User: The target is GrpE, an archaeal nucleotide exchange factor. Where does this 70-residue minibinder sit on it?

Target: MEKKEQTTQTQTEEKTQQEDQNIVEDYTKTLQRLQADFDNHIKRTKKEKEELEKYATAKLAVKLLNVADDFERTMKLLNETQDKKLTQGLEMVQKHLFKILEEEGIKQINAKGNKFDPFKHEIIDLRNGEKDDMVIEELQKGYTMHDKVLRTSKVIVSKKEEK

Starting binder: MSKKIRKIIVKLIEKIIERLEAFLEQLEEYAQMYKFFGGDDEDDEEMKDLREIVIVLRRFVLPELEKLED

Structure prediction before any mutation:
Amino acid sequence: MEKKEQTTQTQTEEKTQQEDQNIVEDYTKTLQRLQADFDNHIKRTKKEKEELEKYATAKLAVKLLNVADDFERTMKLLNETQDKKLTQGLEMVQKHLFKILEEEGIKQINAKGNKFDPFKHEIIDLRNGEKDDMVIEELQKGYTMHDKVLRTSKVIVSKKEEK
Amino acid sequence: MSKKIRKIIVKLIEKIIERLEAFLEQLEEYAQMYKFFGGDDEDDEEMKDLREIVIVLRRFVLPELEKLED
Repeated sequence: MEKKEQTTQTQTEEKTQQEDQNIVEDYTKTLQRLQADFDNHIKRTKKEKEELEKYATAKLAVKLLNVADDFERTMKLLNETQDKKLTQGLEMVQKHLFKILEEEGIKQINAKGNKFDPFKHEIIDLRNGEKDDMVIEELQKGYTMHDKVLRTSKVIVSKKEEK
Repeated sequence: MSKKIRKIIVKLIEKIIERLEAFLEQLEEYAQMYKFFGGDDEDDEEMKDLREIVIVLRRFVLPELEKLED
């Protein structure tokens, strides 16, 4: 941003007696432009800091998604064992983790049983089904953070035709 | 519960603990970076809750799985 702005509109026929007024006007315009530049710099710096904080938080959040994935694998195995006490105990811990995720604005993407959405889902495989473009299996859960996709759901999508 | 399945579950829980502890270390580093400019120096509520999860896994869930081995 440079100070090339000279908004002289009209008084082009006069000359020499305006020199002191022109100097004062030039200094005034320069100071006003410097103030605007400073204000714009403050706003830009604040916006850049906010974006950096969002990126750092999102990068950390992805690591918690790996923990959520491990919990889900553990719960699947534990449910197969029919150990009611351990299952209920670990479910409470998993629920606590998901409460923490929700407090950070992290929400699970609805995938299984819904129509495929290329902004929220990633197709891993196609399989025969009764309808086209329906998510029939979720291989990895996806999540949003503050309504932006943090990680897509990895899904298997149906196709009606035989292969 | 079979001993093979129990050992797999124990290893998964141990991995969860390891990842949570590593995450807590990173979160504490980020919190220290902001504390110098007038941020709170108290523990984050999220760090407290994550530490509680680790405690429950280590002190109650893993020992219960080991007890079933007997």

Expert: Its two helices lie along a helical, largely hydrophobic site. Binder helix 1 follows the target from L60 to L78, passing the acidic D70, while helix 2 covers target L86 to E104. Every structure and every gain, loss or tie described here is computed, not measured.

User: What does R19I do to the starting binder?

Expert: Predicted affinity falls sharply. Binder R19 lies against target N66 and forms a salt bridge with D70. Isoleucine cannot pair with that charge, which may explain why the variant has no reliable placement.

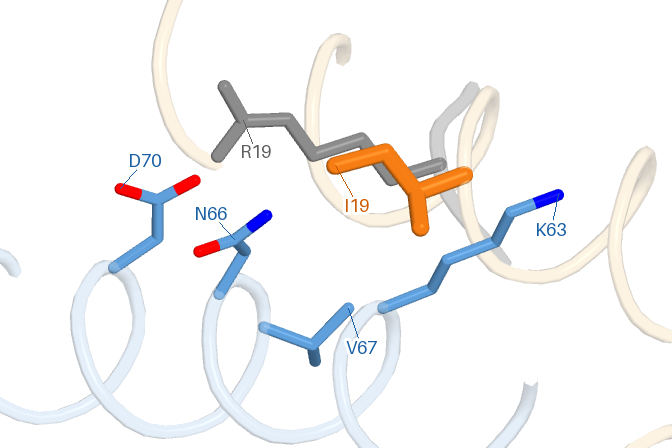
R19I near target N66 and D70, with the old side chain gray, the new one orange and target residues blue. Only one of the repeated predictions is pictured each time, with dashes for its possible hydrogen bonds; some don't hold up in repeat predictions, and the text doesn't count them.

User: And D49S?

Expert: It is predicted to be neutral, so the start remains the running best. Binder D49 touches target H96 and I100, close to the like-charged E103. Serine removes that repulsion but loses H96, and the effects may cancel.

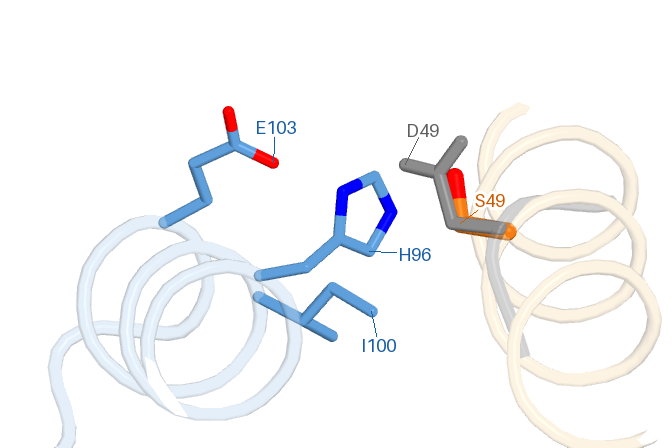
D49S beside target H96, I100 and E103.

User: How does M1V+Y30F+E46R fare?

Expert: It scores below the running best. Binder V1 still touches target T81, and F30 adds A56 to its L60 contact. R46 turns repulsion from target E104 into a salt bridge but lets go of I100. Lost hydrophobic contact could outweigh the new pairing, though no edit is isolated.

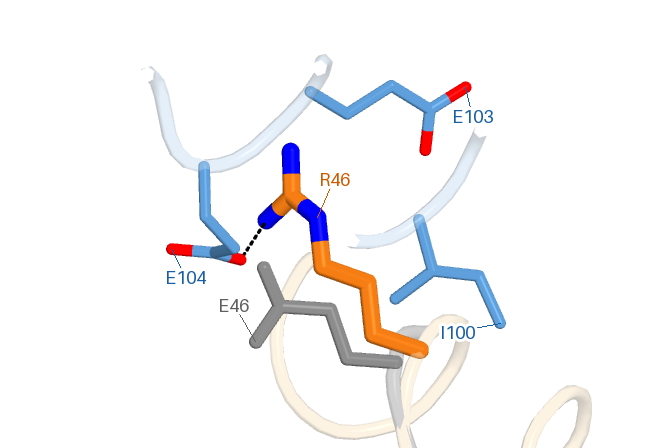
E46R with target I100, E103 and E104.

User: What about I16A+F23I?

Expert: This is expected to be a much weaker binder. Binder I16 rests on target D70 and F71, whereas alanine only grazes V67 and D70. Binder I23 keeps the phenylalanine's contacts with target L60 and L64 and adds K63. A gap beside F71 is a plausible cause, but losing the aromatic ring may matter too.

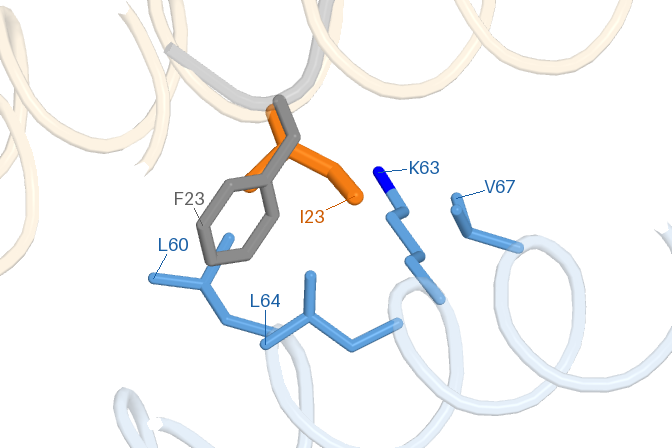
F23I among target L60, K63, L64 and V67.

User: And L20M+L27R?

Expert: The pair comes out behind in the prediction. Binder M20 touches target V67 as leucine does, and R27 presses on L60, which L27 only brushes. Elsewhere, binder I13 loses target T74. A charge beside a hydrophobic patch may be costly, as may methionine's flexibility.

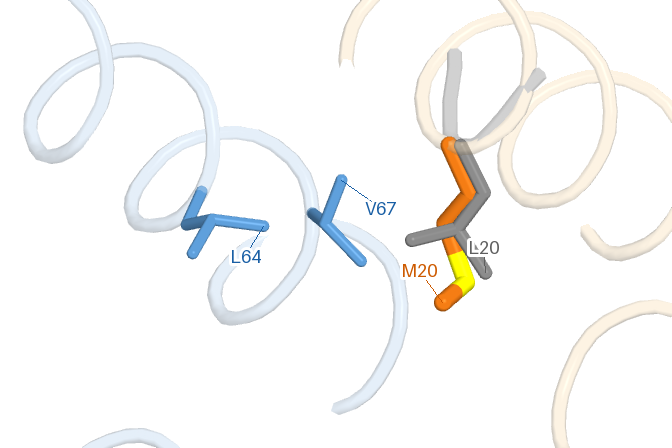
L20M next to target L64 and V67.

User: What happens with K15R+M33W?

Expert: Predicted affinity rises, and this becomes the running best. Binder K15 hardly reaches target D70, but arginine forms a salt bridge with it, despite the nearby positive R73. Neither residue at binder position 33 holds a steady target contact. A second arginine on D70 is the likelier explanation, though the two edits are not separated.

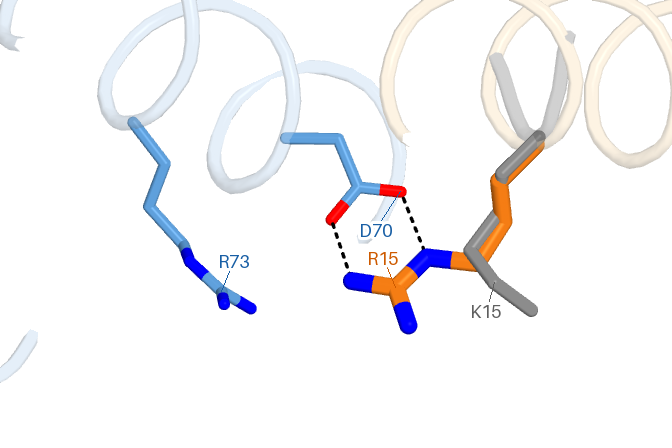
K15R with target D70 and R73.

User: Building on that, what does F60E do?

Expert: It scores level with the running best and is not kept. Binder position 60 has no lasting target contact with either side chain, which probably explains the tolerance. Binder Y34 loses target E53 at no evident cost.

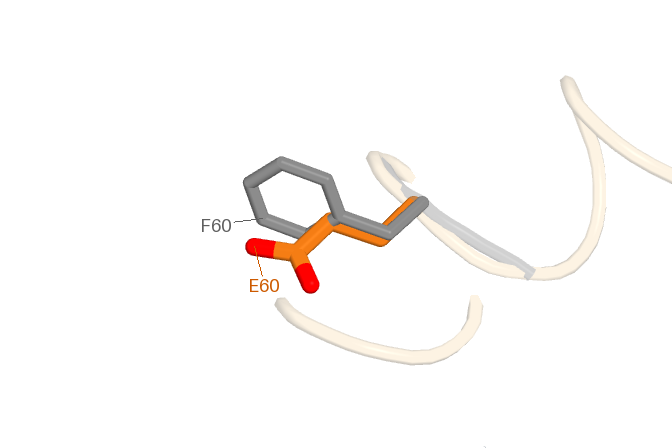
F60E, with no target residue near enough to draw.

User: And I8Q?

Expert: Predicted affinity holds steady, so the running best stands. Binder I8 leans on target L77, while glutamine only skims it, suggesting that this contact contributes little.

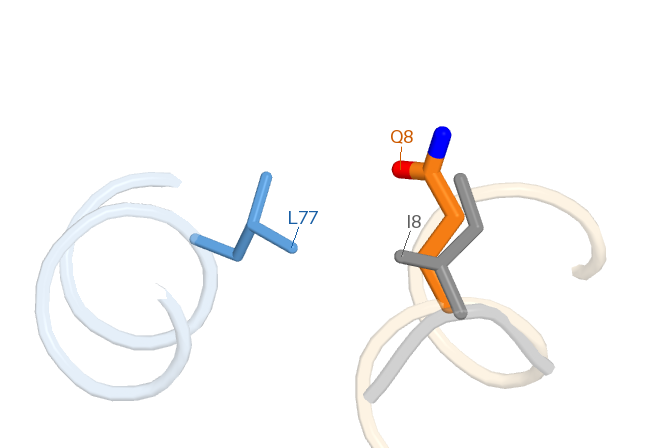
I8Q beside target L77.

User: How about F23Y+L57F+L65F?

Expert: The combination is predicted to be strongly deleterious. Binder Y23 keeps target L60 and L64, F57 adds L90 and V93 to its F71 contact, and F65 stays on L86. Binder I13 loses target T74. The larger rings may crowd the interface, or the tyrosine hydroxyl may sit poorly among leucines; the contacts do not settle it.

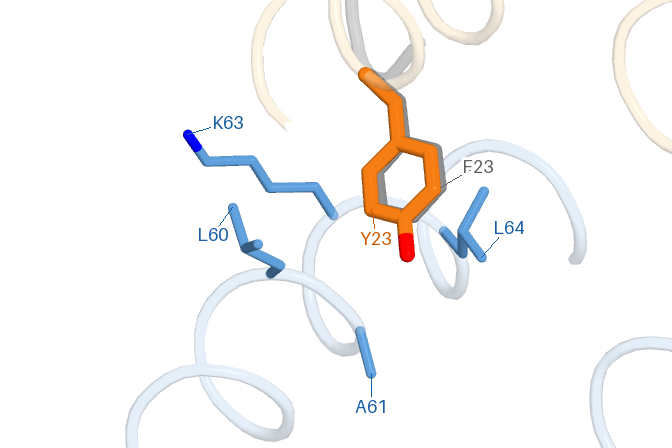
F23Y with target L60, A61, K63 and L64.

User: What does A22S change?

Expert: The prediction is essentially unchanged, and the edit is left out. Neither alanine nor serine at binder position 22 engages the target steadily, so the added hydroxyl presumably matters little.

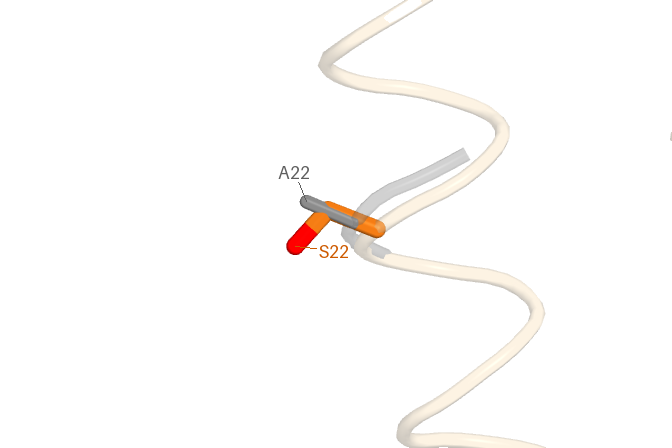
A22S, with no target residue within drawing range.

User: And I8Q+D43H+V61L?

Expert: This scores above the running best and replaces it. Binder H43 has no steady target contact, but it removes the aspartate's repulsion from target E104. The longer L61 reaches target G89 as well as L90, and binder L57 gains V93. Q8 again just skims target L77. Since I8Q alone is predicted to be neutral, the gain probably comes from charge relief, fuller packing or both.

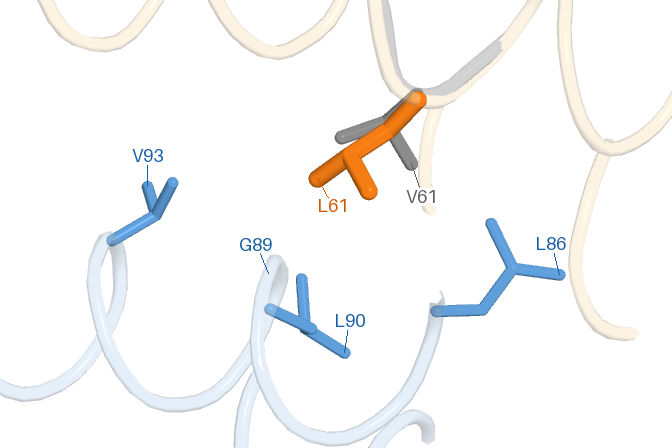
V61L among target L86, G89, L90 and V93.

User: From there, what does I53K do?

Expert: It is expected to be a stronger binder and becomes the running best. Binder I53 sits on target V93, H96 and L97; lysine instead lies against I100 and forms a salt bridge with E103. Binder D40 also pairs with target K49, though near the like-charged E53, and binder I13 gains target L90.

Helix 2 appears to slide along the site: binder L57 now covers target V93, H96, L97 and I100, and L61 meets F71 and V93. The benefit may therefore come from new charge pairs while the hydrophobic patch stays covered.

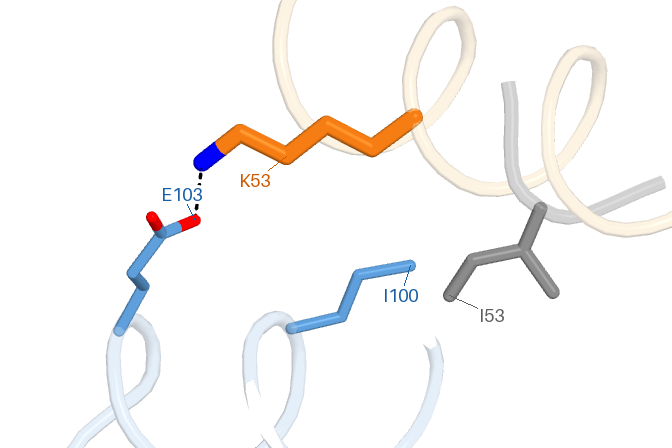
I53K with target I100 and E103, the old binder overlaid on the new pose.

User: What about I9R+I16V+L57V?

Expert: Predicted affinity falls steeply. In the running best, binder I9 touches target L77 and L78, I16 touches D70 and F71, and L57 spans the patch from V93 to I100. The variant cannot be placed with confidence, so its contacts are unknown. Charging one hydrophobic position and shrinking the others could each do harm.

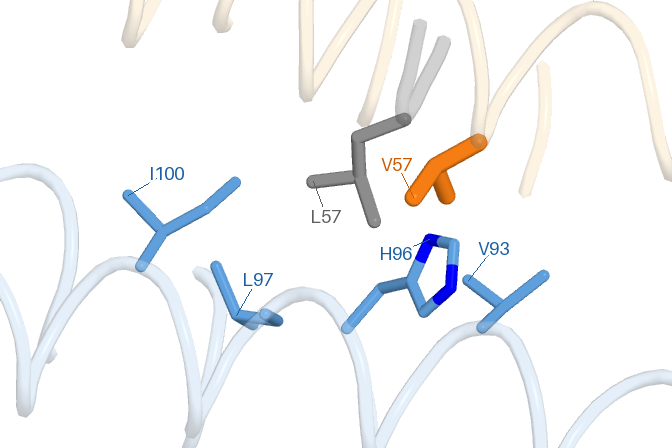
L57V with target V93, H96, L97 and I100.

User: And R15Y+L50N?

Expert: It comes out far behind in the prediction. Binder R15 pairs with target D70, and L50 rests against E104. The variant's position on the target is uncertain. Tyrosine cannot keep the salt bridge, and asparagine is more polar and less suited to a helix than leucine, so either could be responsible.

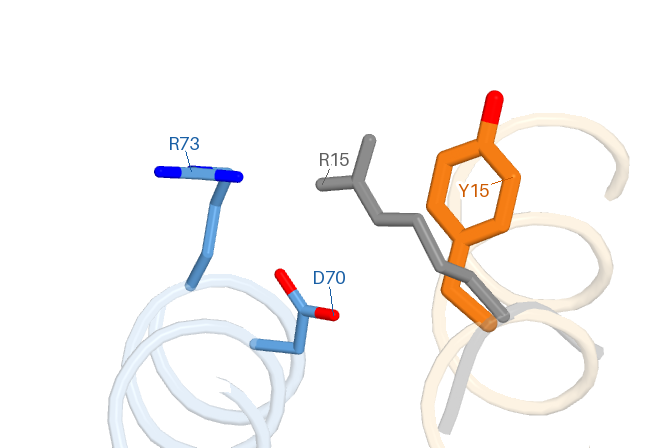
R15Y near target D70 and R73, the variant overlaid on the earlier design's pose.

User: How does Q26R+V56A do?

Expert: It is predicted to be neutral and is not carried forward. Binder R26 still touches target K63 but lacks glutamine's hydrogen bond, and A56 gives up valine's faint contact with H96. Binder Y34 gains a hydrogen bond to target K49, and binder F60 meets H96, perhaps compensating.

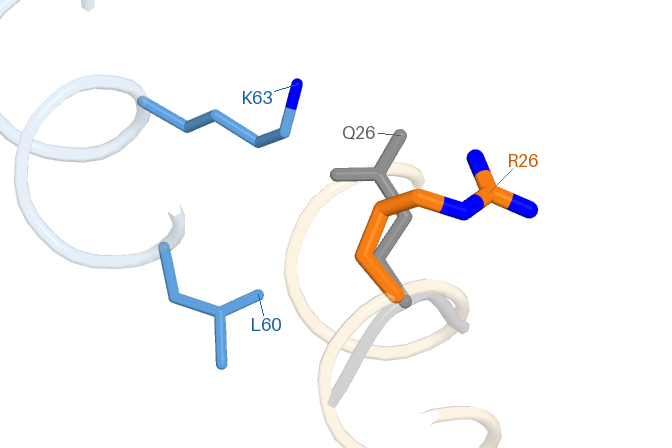
Q26R beside target L60 and K63.

User: And L12S+L50F+L61M?

Expert: It scores far below the running best. Binder S12 keeps target T74 but loses R73. F50 moves from target E104 to V93, H96, L97 and I100, while M61 trades F71 and V93 for L86 and L90. The pose shifts, and binder D40 loses its salt bridge with target K49. The phenylalanine may displace helix 2, though the three edits cannot be disentangled.

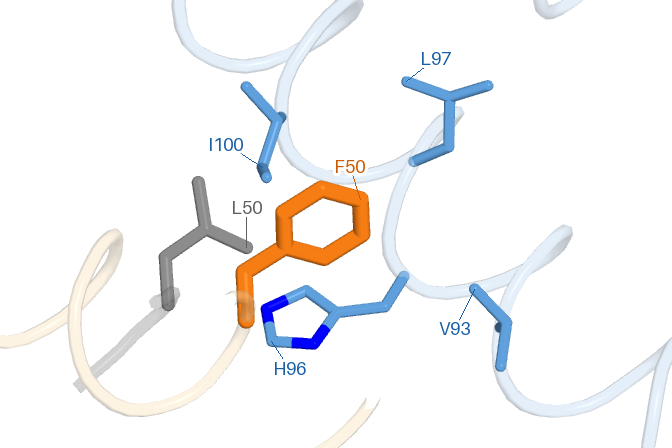
L50F with target V93, H96, L97 and I100, the old binder overlaid on the new pose.

User: Which design is best overall?

Expert: The one from the I53K step, carrying I8Q+K15R+M33W+D43H+I53K+V61L. Its predicted affinity is far above the start's, and its interface is modelled with confidence.

Final binder: MSKKIRKQIVKLIERIIERLEAFLEQLEEYAQWYKFFGGDDEHDEEMKDLREKVIVLRRFLLPELEKLED

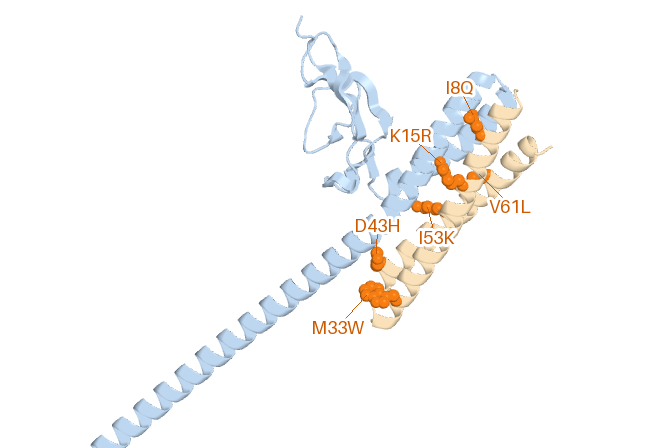
The final complex, with the target pale blue, the binder pale orange and side chains that differ from the start as orange spheres.

User: What does this target want from a binder?

Expert: The predictions favor a hydrophobic core flanked by complementary charges. On binder helix 1, I9, L12, I16, L20 and F23 cover the target from L78 back to L60. On helix 2, leucines at 57 and 61 cover target F71 and the patch from V93 to I100. Arginines at binder positions 15 and 19 pair with target D70, and lysine at 53 pairs with E103. Single edits give the clearest support to R19 and K53, while binder positions 8, 22, 49 and 60 tolerate the polar replacements tried.

The predictions argue against removing the arginines facing target D70. More tentatively, since the evidence comes from combined edits, they disfavor shrinking or charging the binder's core residues, or crowding helix 2 with new aromatic rings.